# Designing a minibinder against a DUF6314 domain-containing protein

The target is a DUF6314 domain-containing protein from Pseudonocardiaceae, possibly one domain of a longer chain: MQYWPVPDLAAYFGGAWRLDREIRTADGDPAGEVTGTATFTEAGGVLVYHEEGELRLGGYTGPVTRTLHYRPAGPGRAAVHFDHGGFFHDLDLRTGHWTADHPCRADFYRGEYCVTGAARWRQEWAVRGPAKDHVIVSRFTR

The starting design is a minibinder of 80 residues: MLKEIIEKLLEENGFEVEFDDEDDKYSISFPDLLDLDVSVKATPDSLYKFLKALLDTPDPRNVEKFKELIELVEELKEED

Predicted complex (target, then binder):
């Protein structure tokens, strides 16, 4: 797989993206999906990620949102925080590919970023814990 | 009181819950979905549908807790 280097996060990510997310069990069976829009907006030296979409989970359908803060840490690098301020993971996309870990209490999250073109990237998160075991794949295009 | 019981039960099952009194909706944060915020109407019917979908998810690891919440919401929906 050839990755698309991202030495400038704001230049690459800034603006709006179509979001297509899939939630799967550890066995690979479909469990849910989100479709919507994600935006990166520069504010006060921080790249603010905001998504709005519709969750489909079993028979349930309803609106969802999520906000993250990408705090710059050098060329192609950031510290990613949740909206409430807690640290989520580091990021380095100078090669267009990155893997990250987020331990949270008894749970463990392993993420992968893949940038595959000028207007195409994705994340995959494996979530493992005593009460959960699933994979979240988020695809972004524009 | 009913609102407080629902909030407490959701929080006990690992959800972070905030009530929006302008729209009579719960904002429910899913740590296991990377803090995805789901907006659910504050009615027994909407809560039942939401919790039922969670229980029907192919890999719910804490099924006993979700069943207790669903039974409570079913009782509130029927208003016995």

The site is built mostly from the target's β-strands, with H84 and K132 contributed by loops. In the starting model, the binder's third strand runs along target residues P63 to T65, pairing with them through backbone hydrogen bonds from D37 and S39. Just before that strand, binder L34 sits against a hydrophobic patch formed by target F88, Y109, W125 and I136. The binder's second helix rests on target L57 and Y60, and the following loop reaches target T25 and A31.

All structures and outcomes here are computed, so a gain or loss in binding is a prediction that no experiment has tested. Each trial changes the working design, the best one so far, and is judged against it.

## Trial 1: S39->D

S39->D leaves predicted binding essentially unchanged. Binder S39, in the third strand, makes a backbone hydrogen bond to target Y60 and pairs backbone to backbone with P63. Aspartate keeps both interactions. Since the main chain does the work, the side chain probably has some freedom, even to carry a charge. The working design keeps serine.

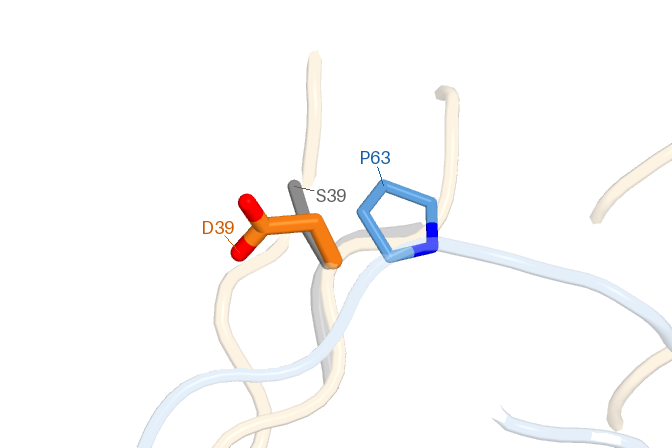
S39->D near target P63, with the old side chain in gray, the new one in orange and the target's residues in blue. In every panel, a dashed line is a polar contact in that particular model; the text goes by what most predictions agree on, which may be fewer bonds.

## Trial 2: D35->Q/F50->D

With D35->Q/F50->D, predicted binding is much weaker. Binder D35, early in the third strand, packs against target F82 and hydrogen-bonds to H84, while F50 in the second helix lies against target Y60. The variant cannot be placed on the target with confidence, so its contacts are unknown. Glutamine is longer than aspartate and uncharged, and an aspartate at 50 puts a charge where two aromatic rings met. Either could be costly, and the pair is dropped without telling us which.

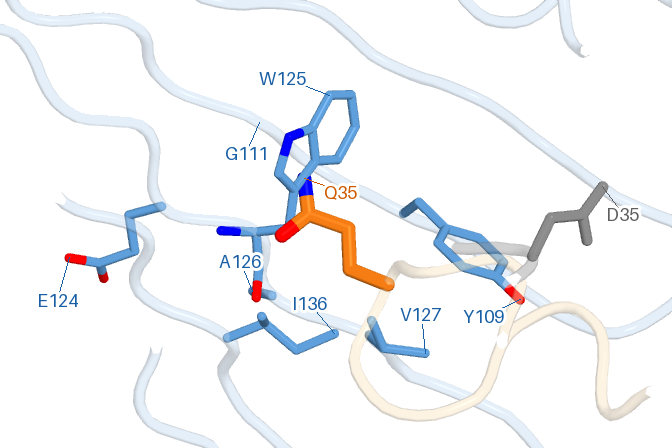
D35->Q, with the variant laid onto the earlier design's pose, shown with target residues including Y109, W125 and I136.

## Trial 3: L36->E/K49->L

L36->E/K49->L is predicted to impair binding severely. Binder L36 packs on target V64 within the paired strands, whereas K49, in the second helix, only grazes target Y60. No reliable pose emerges for the variant. A carboxylate against valine is the more obvious suspect, because it would shed water without finding a polar partner in that side chain, but the two changes cannot be separated here. Neither is kept.

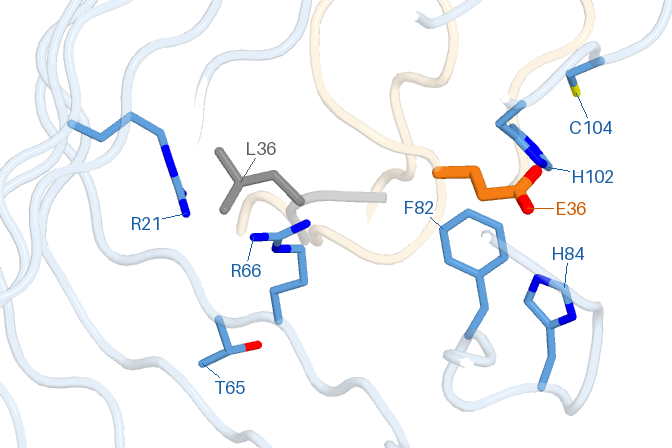
L36->E, with the variant superimposed on the earlier design's pose, near target R21, T65, R66 and F82.

## Trial 4: P58->D

P58->D makes no appreciable difference to the score. The proline, in the binder loop after the second helix, packs against target T25 and A31, and the aspartate has no lasting contact with the target. That this packing can go so cheaply suggests it contributes little. Proline stays in the working design.

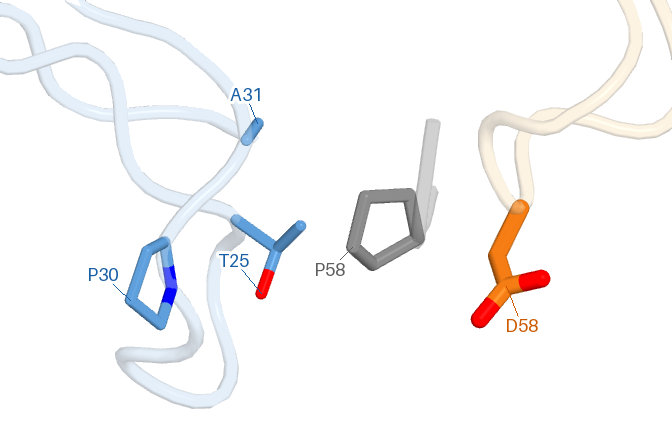
P58->D beside target T25, P30 and A31.

## Trial 5: L33->V

Predicted binding is weaker with L33->V. Binder L33 lies in the loop leading into the third strand and only brushes target H134 and I136, yet the valine variant has no dependable pose. Such light contacts do not explain the loss. Valine is shorter and branches next to the backbone, so it might alter how this loop sits, but that is conjecture. Leucine is retained.

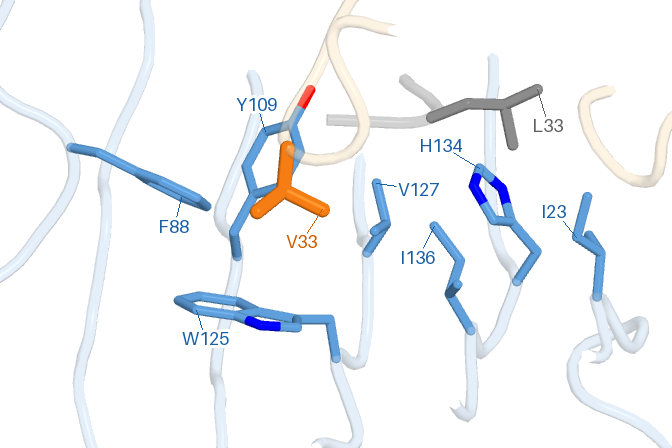
L33->V, with the variant laid onto the earlier design's pose, shown with target residues including I23, H134 and I136.

## Trial 6: D35->W/A53->T

D35->W/A53->T is far inferior by the score. It replaces the binder's aspartate at target F82 and H84 with a bulky indole, and puts a branched, partly polar side chain where A53 of the second helix packs on target L57. The model cannot settle on a bound position. Both changes add volume at existing contacts, so crowding is plausible, though neither can be blamed individually. The working design is unchanged.

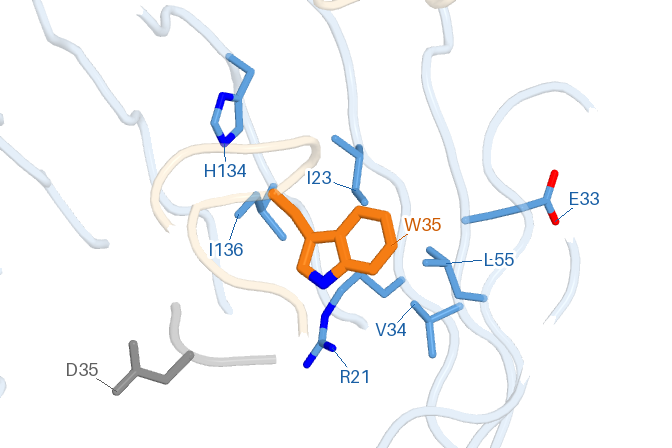
D35->W, with the variant placed on the earlier design's pose, shown with target residues including R21, I23, V34 and L55.

## Trial 7: L36->K

L36->K weakens predicted binding sharply. The binder's leucine against target V64 becomes a long, positively charged side chain, and the pose is again uncertain. Target R21 and R66 are nearby, so repulsion could contribute. However, the variant carrying glutamate here also fared badly, and the simpler inference is that this spot suits a nonpolar group better than either charge. The change is discarded.

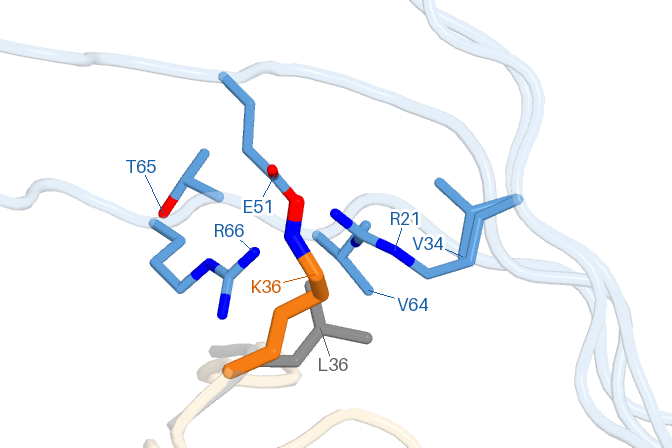
L36->K among target R21, V34, E51, V64, T65 and R66.

## Trial 8: L54->F/R61->A

The pair L54->F/R61->A scores about level with the working design. Binder L54, in the second helix, makes only glancing contact with target L57, and R61, in the following loop, does the same with target A131 and K132. Neither replacement touches the target consistently. Marginal contacts have been lost with little apparent effect, and the pair is not carried forward.

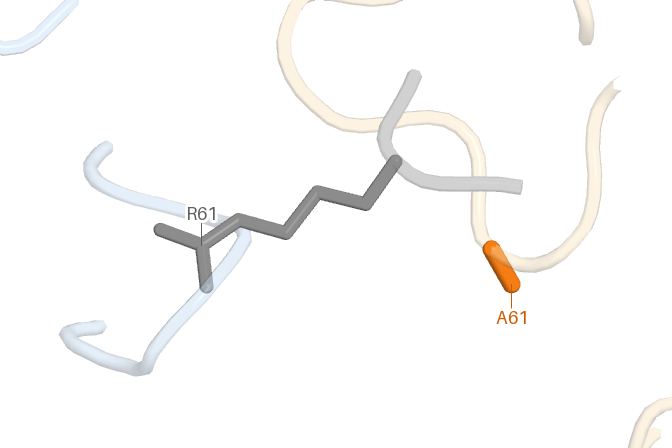
R61->A, with the old binder laid onto the new pose and no target residue close enough to be drawn.

## Trial 9: R61->Q

R61->Q is likewise neutral for predicted binding. The binder's glutamine still skims target K132 but no longer reaches A131. Taken with the alanine variant, this suggests that the arginine's positive charge matters little at this stage. R61 remains.

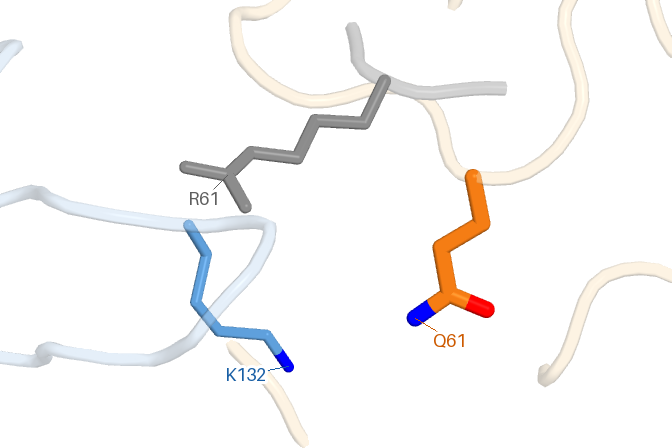
R61->Q near target K132, with the old binder laid onto the new pose.

## Trial 10: D59->F

D59->F is predicted to improve binding. Binder D59, in the loop after the second helix, has no stable contact with the target, whereas phenylalanine packs against target H134. A flat aromatic ring is a good partner for a histidine, and the new contact probably accounts for the gain. Next door, binder P58 loses its packing on target T25, a contact that already looked dispensable in trial 4. F59 enters the working design.

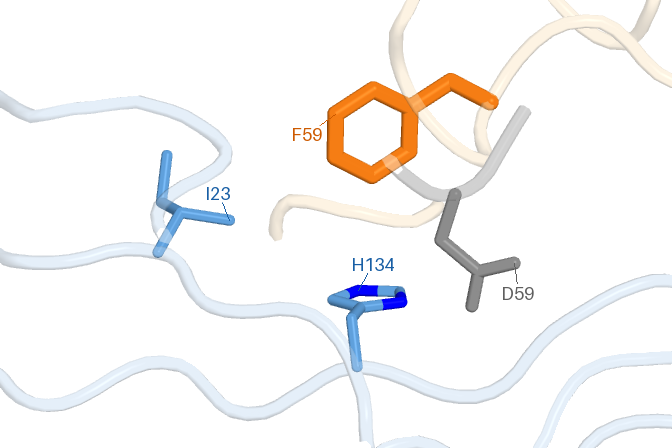
D59->F by target I23 and H134, with the old binder superimposed on the new pose.

## Trial 11: L36->F

L36->F is inferior by the score. The binder's phenylalanine packs against target R21, V34 and R66, but gives up the contact that leucine makes with V64. Reaching more of the target is therefore no guarantee of a better fit. The ring may be too large or too rigid to settle where leucine does, which implies that being nonpolar is not enough here. L36 stays.

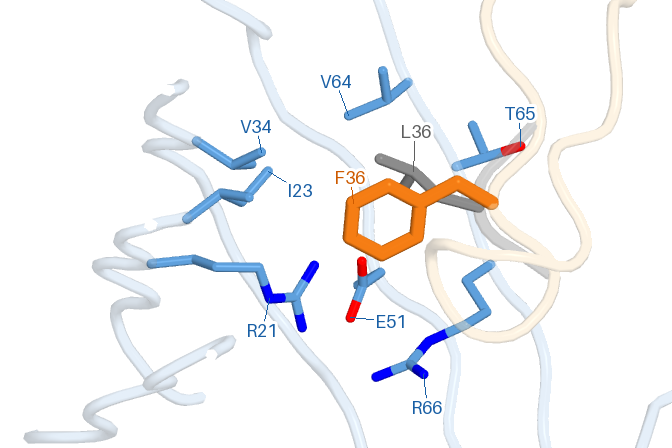
L36->F surrounded by target residues including R21, V34, V64 and R66.

## Trial 12: L34->I

Predicted binding holds steady with L34->I. Like leucine, the binder's isoleucine packs on target F88, Y109, W125 and I136 and keeps the backbone hydrogen bond to R66. It also reaches F82, without evident benefit. This largely aromatic patch seems to accept either shape of aliphatic side chain at this size. The working design continues with leucine.

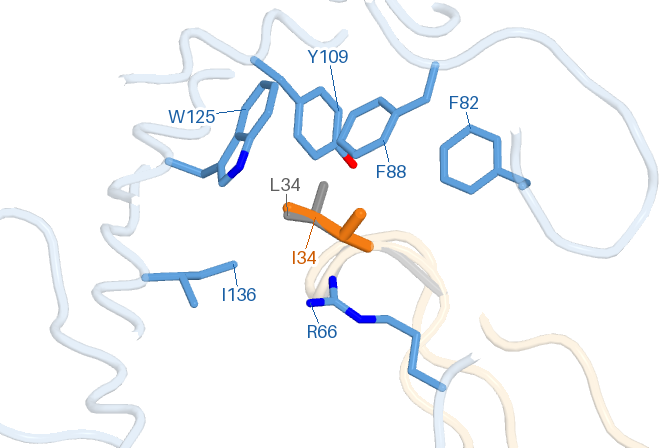
L34->I against target R66, F82, F88, Y109, W125 and I136.

## Trial 13: V38->A/S46->Y

V38->A/S46->Y makes predicted binding much stronger. Binder V38, in the third strand, packs on target L55 and V64, while alanine only lightly touches P63 and V64. At position 46 in the second helix, tyrosine grazes target Y60 just as serine did. Elsewhere, binder S39 loses its backbone hydrogen bond to Y60, and binder R61 comes close to the like charge of target K132.

These contacts do not account for so large a gain. Trimming one side chain while enlarging another may let the strand and helix settle differently against the target, but neither change is tested alone, so the credit belongs to the pair. Both join F59 in the working design.

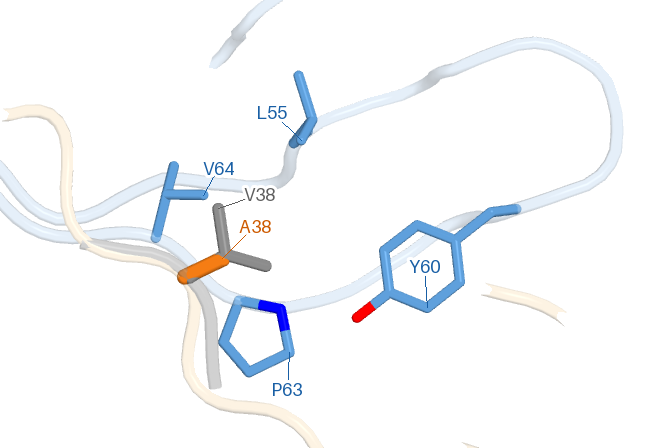
V38->A near target L55, Y60, P63 and V64.

## Trial 14: D32->A

D32->A has no clear effect on predicted binding. Binder D32, in the loop before the third strand, looks important: it forms a salt bridge with target K132, hydrogen-bonds to Y109, and packs on K132 and H134. It also sits near the negative charge of target D107. Alanine keeps only the backbone hydrogen bond to H134, while binder P58 gains packing on H134 and F59 on target I23. Relief of repulsion and the new packing may offset the lost polar interactions. D32 is kept.

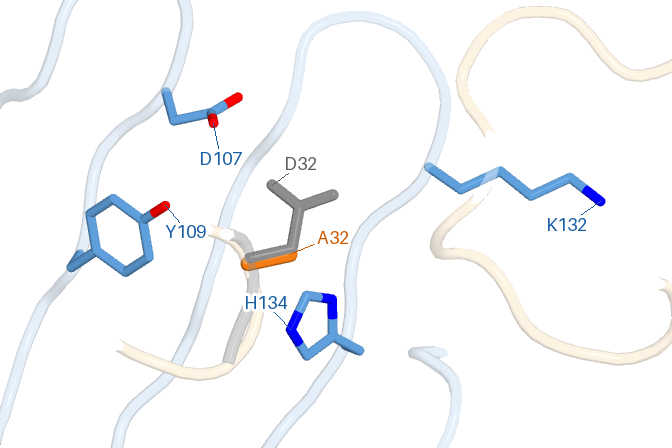
D32->A with target D107, Y109, K132 and H134.

## Trial 15: L36->I

L36->I is predicted to impair binding. The binder's isoleucine still packs on target V64 and adds contacts with R21 and R66, so lost contact is not the explanation. It has leucine's size and hydrophobicity but branches nearer the backbone. With the charged and aromatic variants also doing worse, the likely requirement is leucine's particular shape. The change is set aside.

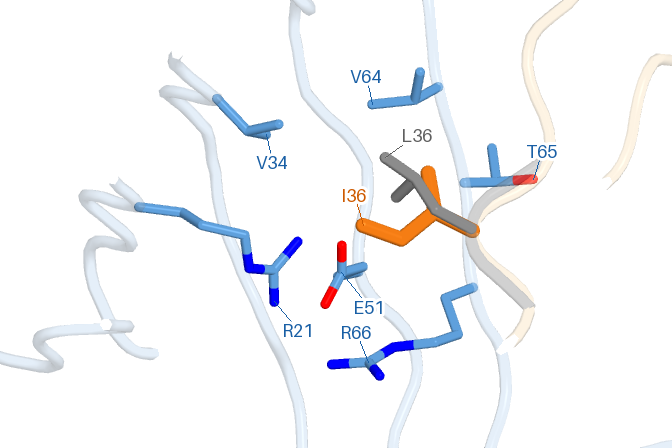
L36->I among target residues including R21, V64 and R66.

## Trial 16: D35->I

Predicted binding falls steeply with D35->I. The binder's isoleucine keeps the packing on target F82 but cannot make aspartate's hydrogen bond to H84. This time position 35 changes alone, which points to that polar interaction as valuable. The earlier glutamine and tryptophan variants fit a need for a short, well-placed acceptor, although each carried a second change. Aspartate stays.

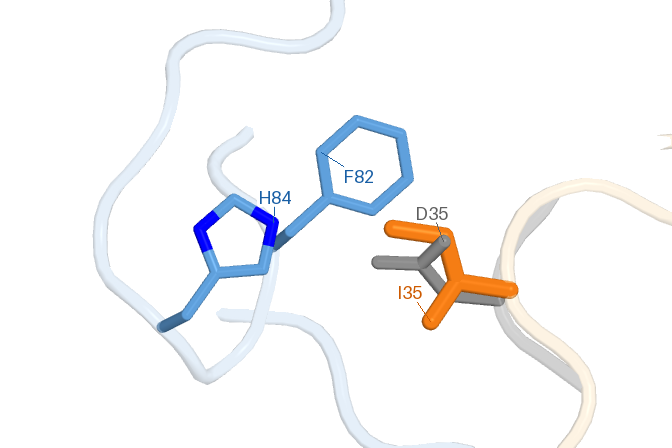
D35->I next to target F82 and H84.

## Trial 17: F59->L

F59->L is markedly inferior by the score. Where the binder's phenylalanine packs on target H134, leucine makes only a faint contact. As aspartate also did worse than phenylalanine here, the benefit seems to come from the ring's reach and flat face more than from simply removing a charge. Phenylalanine is retained.

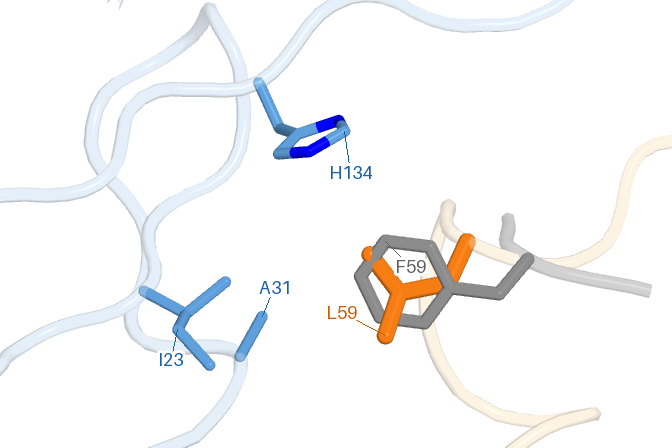
F59->L near target I23, A31 and H134.

## The final design

The best design overall comes from trial 13 and carries V38->A/S46->Y/D59->F: MLKEIIEKLLEENGFEVEFDDEDDKYSISFPDLLDLDASVKATPDYLYKFLKALLDTPFPRNVEKFKELIELVEELKEED

Its predicted binding is much stronger than that of the starting design, and its interface is modelled with confidence. The backbone pairing with target P63 and T65 persists. Binder L33 now packs on target I23 and I136, L54 packs on target L57, and R61 forms a salt bridge with target D107 while remaining close to K132.

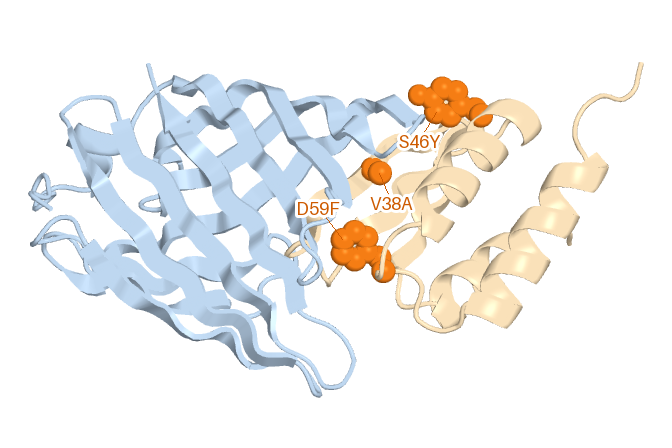
The whole final complex, with the target in pale blue, the binder in pale orange and the side chains that differ from the start as orange spheres.

## What this target wants from a binder

The predictions favor a binder strand paired with the target's P63 to T65 edge, supported by closely fitted side chains in binder positions 33 to 36. Leucine is preferred to valine at 33. Position 34 takes leucine or isoleucine against target F88, Y109, W125 and I136. Position 35 favors aspartate, hydrogen-bonded to target H84, and 36 favors leucine on target V64.

Beyond that segment, the models favor an aromatic ring at binder position 59 against target H134, and alanine at 38 together with tyrosine at 46. Binder F50 and A53 cover target Y60 and L57, though their separate importance is untested. Positions 32, 39, 58 and 61 tolerate the replacements tried, without a predicted gain.

The changes to avoid are a charge, a ring or early branching at 36, loss of the hydrogen-bonding side chain at 35, a shorter residue at 33, and leucine in place of the ring at 59. Extra contacts alone are a poor guide, since the predictions reward side chains whose shape and chemistry suit their particular spot.